# Reading a nanobody interface with a YopX domain protein, mutant by mutant

The starting design is a nanobody (VHH) modelled with all three CDR loops against its target, a YopX protein domain-containing protein from Bacteroidota.

Target sequence: MEIFTPRKLKFKAWNQEEKLLMRLNSIDCNRGELFKKNHILLQFTGMLDKQEEEIYEMDILLKGNVKYLVRWDEVNTGWCYSLASVPENYKPLLAKEAAEFIRLKSYFED

Starting nanobody: EVQLLESGGGEVQPGGSLRLSCAASGFTISLFPMSWYRQAPGKQREWVSTIHLLGPTDYAESVKGRFTISRDNAKNTLYLQMSSLRAEDTAVYYCAKGGNIFPSRSESAFDYWGQGTLVTVKP

Structure prediction before any mutation:
């Protein structure tokens, strides 16, 4: 494992007008802040699930028939997960734990 | 304890505008889908609009383009901006909190409701 490599910066985006989740071919930047008009950007967490699928911000994960939502914790500055029914009770999401889940879909997908 | 308190209703002329507010306490409004419903006299309560986690919005066809749902997380308050109002918009408007993170138009998916605010569009 290389300790000092740059992180992969990858995004999915929810197109609010077309209601479509997509990978972007381009992204805009204003003073270092990334955006895309009419899209919600969803960042790659750097973590993989049990099947080595990439986990993104706002993904729904499954473990033991229980669904969890992946979010960014702005208080503790890290990826976290919570039960869908109790979103205020969240835990840090670590790579070892992420490998125990199955990624189902993005929150935005039907 | 979870509470939702609607305000901003009143009488308005056709084509006019009103902004409804729903002050929430006992929970963080941004963690759940939030919806507006309305009930006209003698009719069943109907879905009007929902705002989802991270801000995407949905609207009933009858109000699309005329109503805008929004929220102010700092004030823990949900809004419904209504414009180009019509007689058929006359109703008691309710705000509702989703029971979990998943959006739904089924009333059973909402665990708390306000008491409502009356909007009357004059003939």

Numbering runs sequentially along each chain and follows no antibody scheme. In CDR1, the binder's Leu31 and Phe32 rest on the target loop carrying Pro87 and Glu88. In CDR2, Leu53, Leu54 and Pro56 cover a hydrophobic patch made of target Ile40, Met58, Tyr107 and Phe108, while Asp58 forms a salt bridge with target Lys19. CDR3 lays Asn100, Ile101, Phe102 and Pro103 across target Ile60, Leu69, Ala84, Ser85, Pro87 and Tyr107.

Every structure and ranking here comes from computation, and none from experiment. Each mutant is made from, and compared with, the working design, meaning the best one so far.

## 1. Phe32Tyr

Phe32Tyr ranks far worse than the starting design. Phe32 in CDR1 lies against target Pro87, a common pairing of an aromatic ring with proline. Tyrosine adds only a hydroxyl, yet the mutant cannot be placed reliably on the target, so there are no new contacts to explain the drop.

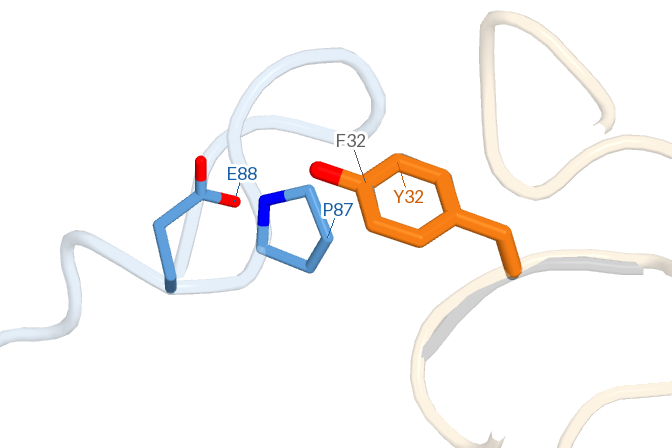
Phe32Tyr is overlaid on the earlier pose near target Pro87 and Glu88, with the old side chain gray, the new one orange and target residues blue. In every panel, a dashed line is a polar contact in that particular model; the description keeps to bonds found in a majority of the models.

## 2. Leu53Ile

With Leu53Ile, the design ranks worse. Leu53 in CDR2 contacts target Met58 and Tyr107, whereas the mutant's placement is uncertain. Isoleucine is similarly hydrophobic but branches closer to the backbone, which suggests that shape matters here.

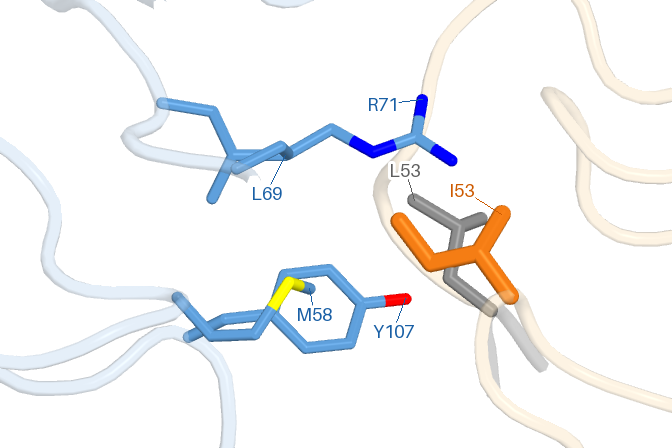
Leu53Ile is shown with target Met58, Leu69, Arg71 and Tyr107.

## 3. Leu31Phe and Phe32Tyr

Together, Leu31Phe and Phe32Tyr rank better, and both enter the working design. Phe31 keeps leucine's contacts with target Pro87 and Glu88 and also reaches Arg71. Tyr32 stays on Pro87 and now touches Glu88, making a hydrogen bond to it.

The same tyrosine fares badly beside Leu31 in mutant 1, so its neighbour matters. Perhaps the larger ring at 31 seats CDR1 where the hydrogen bond can form. Leu31Phe is never tried alone, so the gain belongs to the pair.

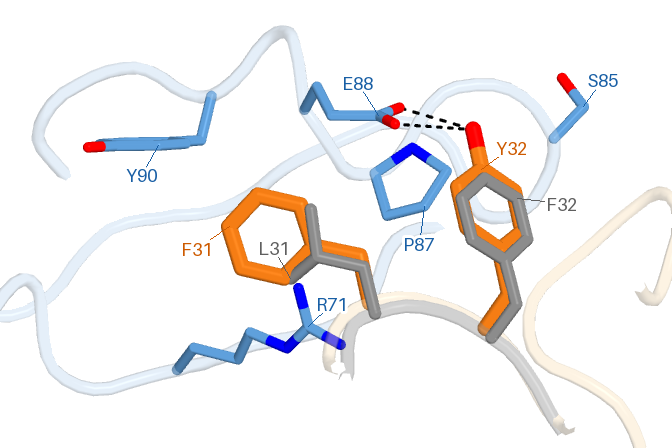
Leu31Phe and Phe32Tyr appear beside target Arg71, Pro87, Glu88 and Tyr90.

## 4. His52Tyr and Ile101Val

The mutant carrying His52Tyr and Ile101Val ranks worse. In CDR2, tyrosine only grazes target Tyr107, as histidine does. In CDR3, valine keeps isoleucine's contacts with target Leu69, Ala84, Pro87 and Tyr107, along with the hydrogen bonds from its backbone to Ala84 and Tyr107. The contacts therefore do not explain the loss. The smaller valine may fill its site less well, but either mutation could be responsible.

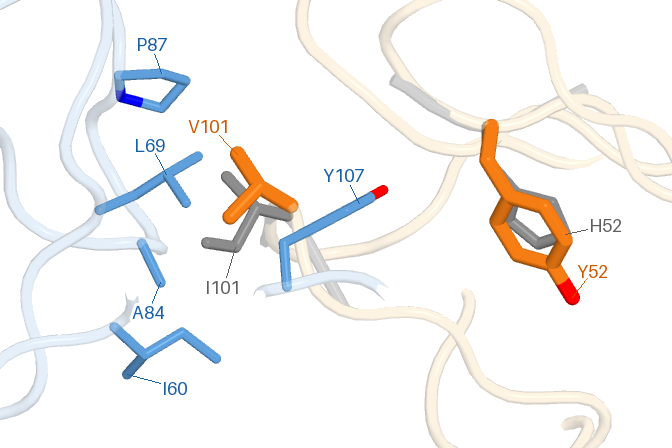
His52Tyr and Ile101Val are drawn with target Leu69, Ala84, Pro87 and Tyr107.

## 5. Leu53Trp

Leu53Trp ranks far worse. Leucine fits against target Met58 and Tyr107, but with the bulky indole no dependable complex emerges. Taken with Leu53Ile, this points to a site where hydrophobicity is not enough and leucine's size and branching are preferred.

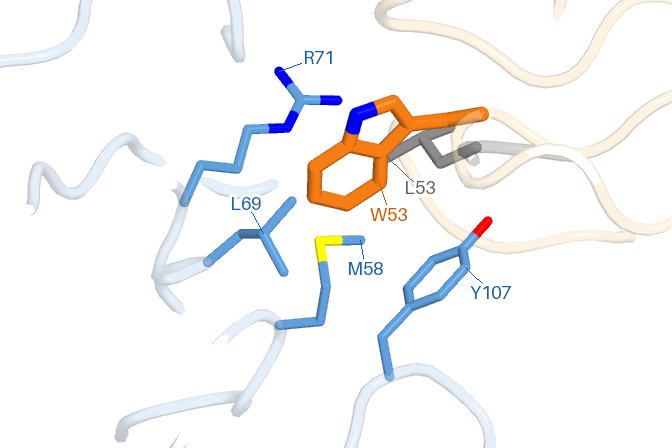
Leu53Trp is superimposed on the earlier pose among target Met58, Leu69, Arg71 and Tyr107.

## 6. Ile101Leu

Ile101Leu leaves the design ranking far worse. Ile101 sits among target Leu69, Ala84, Pro87 and Tyr107, with its backbone hydrogen-bonded to that of Ala84. The leucine version has no trustworthy pose. Moving the branch outward may spoil the side-chain fit and disturb the backbone pairing with it.

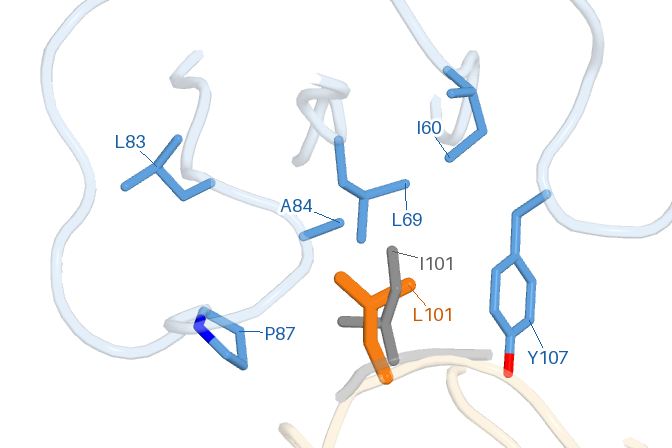
Ile101Leu is shown among target Ile60, Leu69, Ala84, Pro87 and Tyr107.

## 7. Phe31Tyr and Leu54Asp

Combining Phe31Tyr with Leu54Asp gives a mutant that ranks far worse. In the working design, Phe31 touches target Arg71, Pro87 and Glu88, and Leu54 covers target Ile40, Met58 and Phe108. The mutant's position on the target is unresolved. A short, charged aspartate is plausibly costly on that hydrophobic patch, though the added hydroxyl at 31 may also contribute.

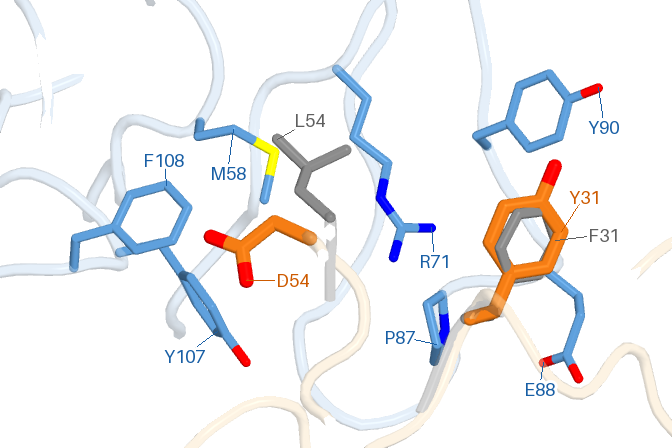
Phe31Tyr and Leu54Asp are overlaid on the earlier pose with target Met58, Arg71, Pro87, Glu88 and Phe108.

## 8. His52Ile and Ile101Phe

His52Ile with Ile101Phe ranks far worse. His52 makes only glancing contact with target Tyr107, while Ile101 is held by both packing and backbone hydrogen bonds. No convincing arrangement is predicted for the mutant. A phenyl ring may crowd the space by target Leu69 and Ala84, but this pair alone cannot separate the two effects.

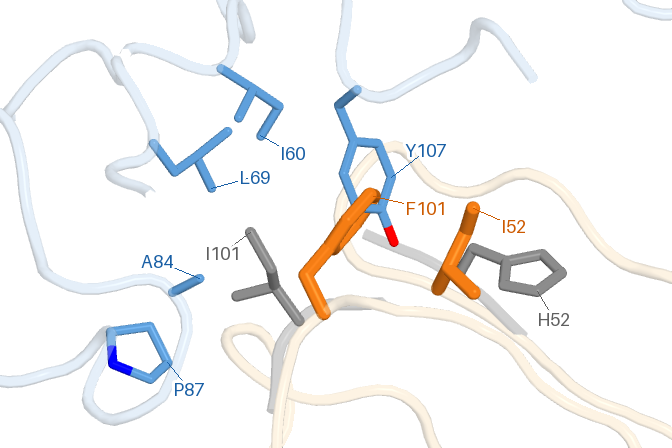
His52Ile and Ile101Phe are placed on the earlier pose beside target Leu69, Ala84, Pro87 and Tyr107.

## 9. Phe31Glu

The Phe31Glu mutant ranks far worse. It gives up the ring that lies on target Arg71, Pro87 and Glu88, and it finds no reliable pose. Glutamate could in principle pair with Arg71, but lost packing and repulsion from Glu88 may outweigh that.

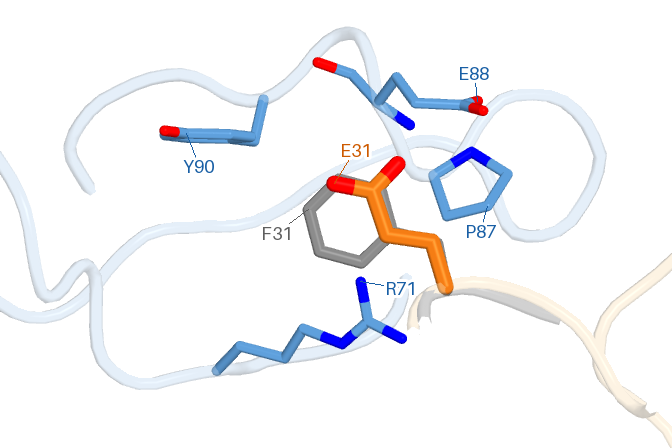
Phe31Glu is superimposed on the earlier pose near target Arg71, Pro87, Glu88 and Tyr90.

## 10. Phe102Ile

Phe102Ile ranks far worse than the working design. There, Phe102 in CDR3 spans target Ile60, Lys67 and Ala84. With isoleucine the interface becomes uncertain, perhaps because a shorter, branched side chain cannot cover the same surface as a flat ring.

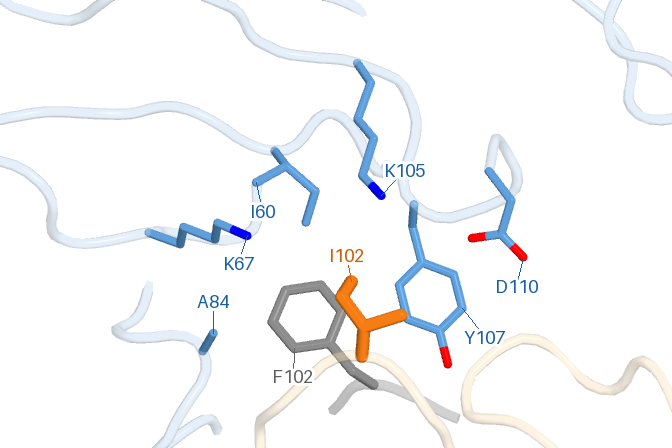
Phe102Ile is overlaid on the earlier pose with target Ile60, Lys67, Ala84 and Tyr107.

## 11. Ile101Asn

With Ile101Asn, the ranking is far worse. A polar amide replaces the hydrocarbon lying among target Leu69, Ala84, Pro87 and Tyr107, and the nanobody can no longer be positioned with confidence. Asparagine would probably shed water in this largely nonpolar site without finding enough hydrogen-bond partners in return.

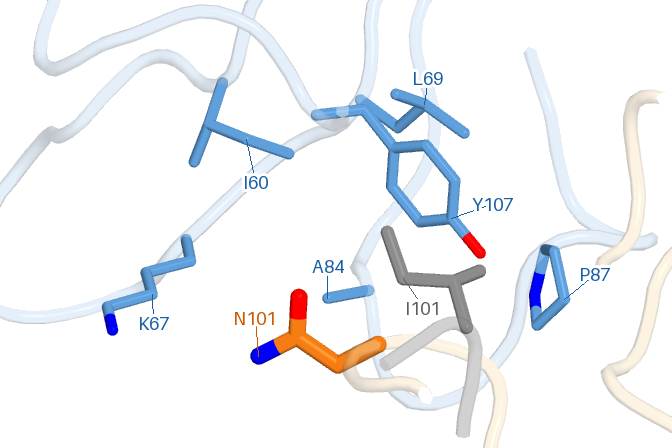
Ile101Asn is set on the earlier pose among target Leu69, Ala84, Pro87 and Tyr107.

## 12. Phe31His

Phe31His also ranks far worse. Histidine could still offer a ring to target Arg71, Pro87 and Glu88, but no well-defined complex results. It is smaller and more polar than phenylalanine, so, as with glutamate, the likely problem is the loss of a broad nonpolar face.

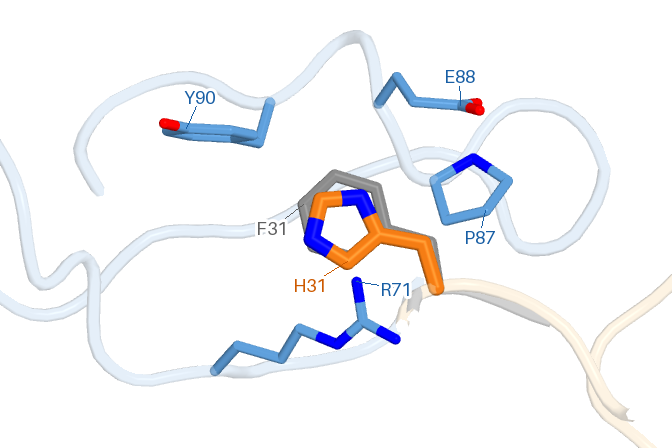
Phe31His is laid over the earlier pose beside target Arg71, Pro87, Glu88 and Tyr90.

## 13. Pro56His

The design ranks worse with Pro56His. Pro56 in CDR2 touches target Ile40 and Phe108, and histidine retains only Phe108. Losing Ile40 may account for the drop, as may losing proline's restraint on the loop backbone.

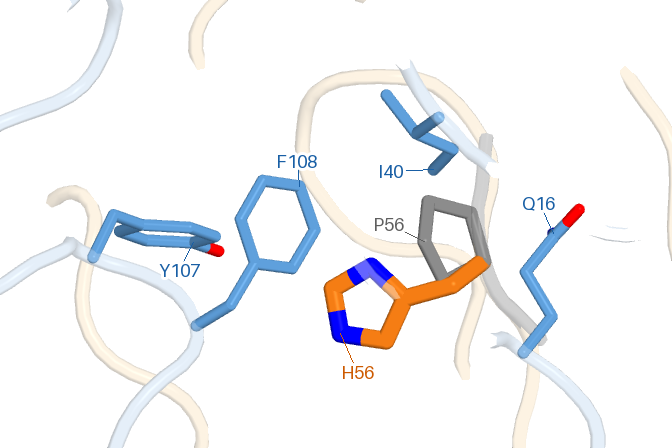
Pro56His appears with target Gln16, Ile40, Tyr107 and Phe108.

## 14. Asn100Asp

Asn100Asp ranks better and is carried forward. Before the mutation, this CDR3 asparagine only brushes target Ala84 and Ser85, whereas aspartate settles against Ser85. The two side chains are nearly the same size, so the benefit may come from a small shift in seating or from the new charge. No salt bridge appears to explain it.

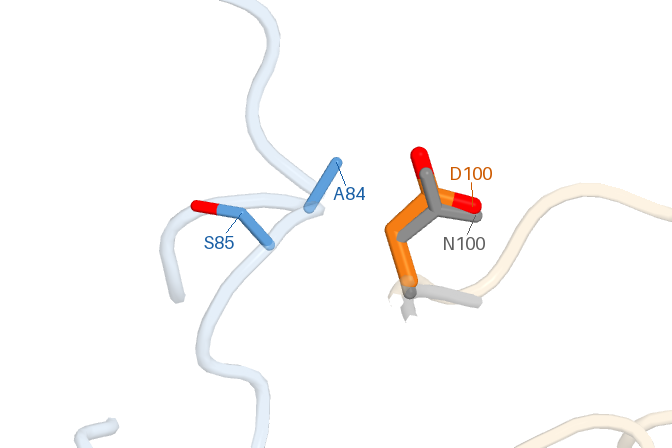
Asn100Asp is shown next to target Ala84 and Ser85.

## 15. His52Ile

On its own, His52Ile ranks better and joins the working design. Where histidine hardly reaches target Tyr107, isoleucine presses against both Tyr107 and Phe108. The binder's Phe102 also gains contact with Tyr107. An aliphatic side chain seems to suit these aromatic rings and may help CDR3 sit closer. This also points to Ile101Phe as the likely liability in mutant 8, although that mutant lacks Asp100.

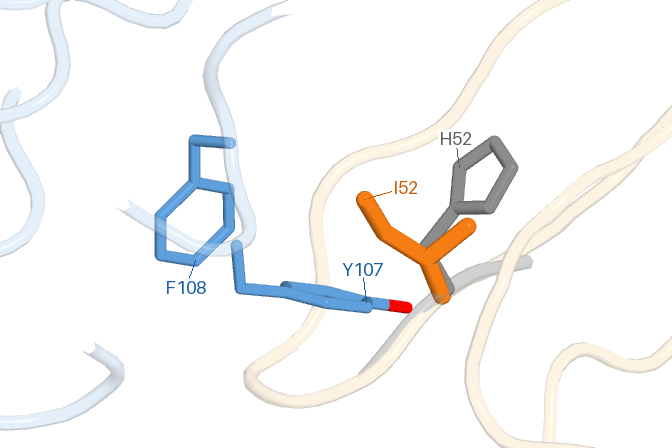
His52Ile is drawn beside target Tyr107 and Phe108.

## 16. Leu54Arg

The Leu54Arg mutant ranks better and becomes the working design. Arginine keeps leucine's contacts with target Ile40, Met58 and Phe108 and adds a salt bridge to Glu57. Elsewhere, the binder's Phe31 loses a contact with target Tyr90.

Arginine's hydrocarbon stem can apparently cover the patch while its charged tip reaches the acid next to it. The aspartate in mutant 7 lacks that stem and has the same charge as Glu57, which may help explain the contrast.

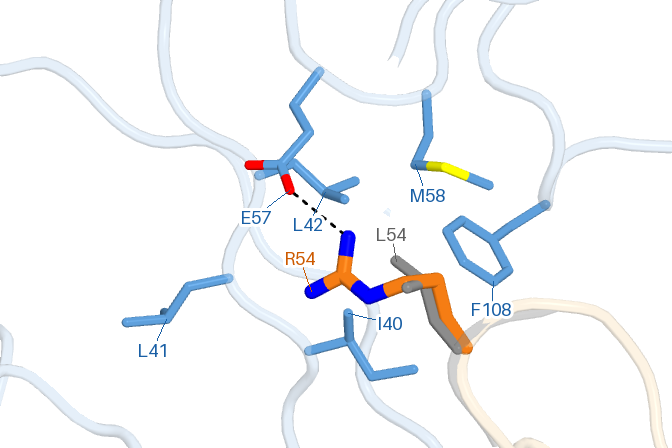
Leu54Arg is shown with target Ile40, Glu57, Met58 and Phe108.

## 17. Pro56Trp

Pro56Trp ranks worse. Tryptophan leaves proline's partners, target Ile40 and Phe108, for Trp14, Gln16 and Lys19, and makes a hydrogen bond to the backbone of Gln16. These new contacts evidently do not repay what is lost. As with Pro56His, the compact, rigid proline seems the better fit.

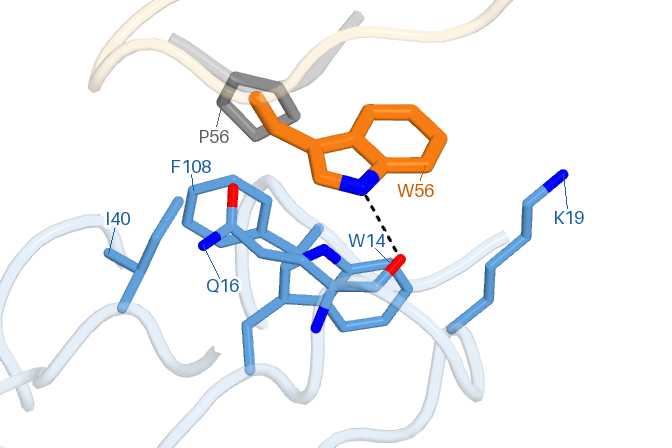
Pro56Trp appears among target Trp14, Gln16, Lys19, Ile40 and Phe108.

## 18. Phe102Leu

With Phe102Leu, the design ranks far worse. Phe102 now contacts target Ile60, Lys67, Ala84 and Tyr107, while the leucine mutant has no dependable placement. Since isoleucine also fares badly, this site probably needs the reach and flat face of the ring.

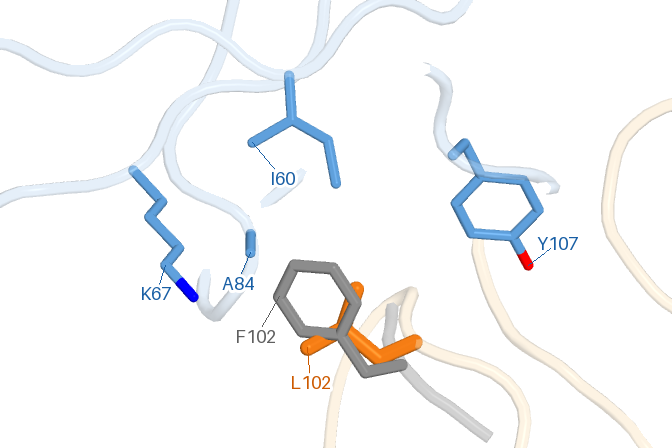
Phe102Leu is drawn with target Ile60, Lys67, Ala84 and Tyr107.

## The final design

The best design is mutant 16, which carries Leu31Phe, Phe32Tyr, His52Ile, Leu54Arg and Asn100Asp. It ranks far better than the start, and its interface is predicted with confidence, though whether it really binds is unknown.

Final nanobody: EVQLLESGGGEVQPGGSLRLSCAASGFTISFYPMSWYRQAPGKQREWVSTIILRGPTDYAESVKGRFTISRDNAKNTLYLQMSSLRAEDTAVYYCAKGGDIFPSRSESAFDYWGQGTLVTVKP

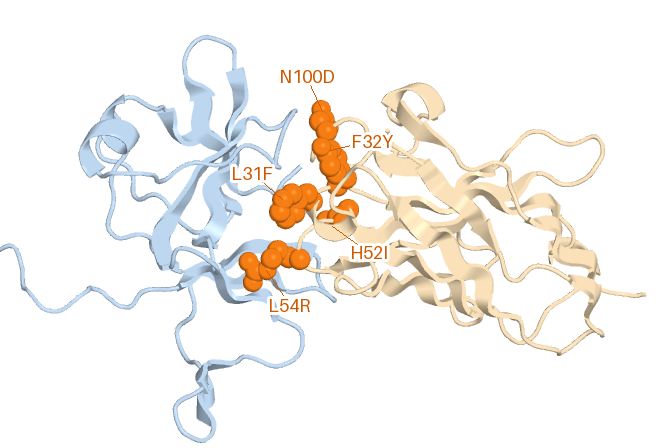
The whole final complex is shown with the target pale blue, the binder pale orange and the side chains that differ from the start as orange spheres.

## What this target wants from a binder

The predictions favor a closely fitted hydrophobic core. The binder's Ile101 lies among target Leu69, Ala84, Pro87 and Tyr107 and pairs its backbone with that of Ala84. Phe102 supplies a ring over target Ile60, Lys67, Ala84 and Tyr107, and Leu53 fits against target Met58 and Tyr107. An aliphatic Ile52 and a compact Pro56 extend this packing to target Phe108 and Ile40.

Around the core, they favor polar contacts that preserve the packing. Arg54 covers its hydrophobic patch while reaching target Glu57, and Asp100 rests on target Ser85. In CDR1, Phe31 and Tyr32 work together on target Pro87 and Glu88, with the tyrosine providing a hydrogen bond.

The predictions argue against reshaping the binder's Leu53, Ile101 or Phe102, even by exchanging leucine and isoleucine. They also disfavor polar replacements at 31 and 101, aromatic rings at 56, and Tyr32 beside Leu31. An acid at 54 is probably best avoided too, though that evidence comes only from a double mutant.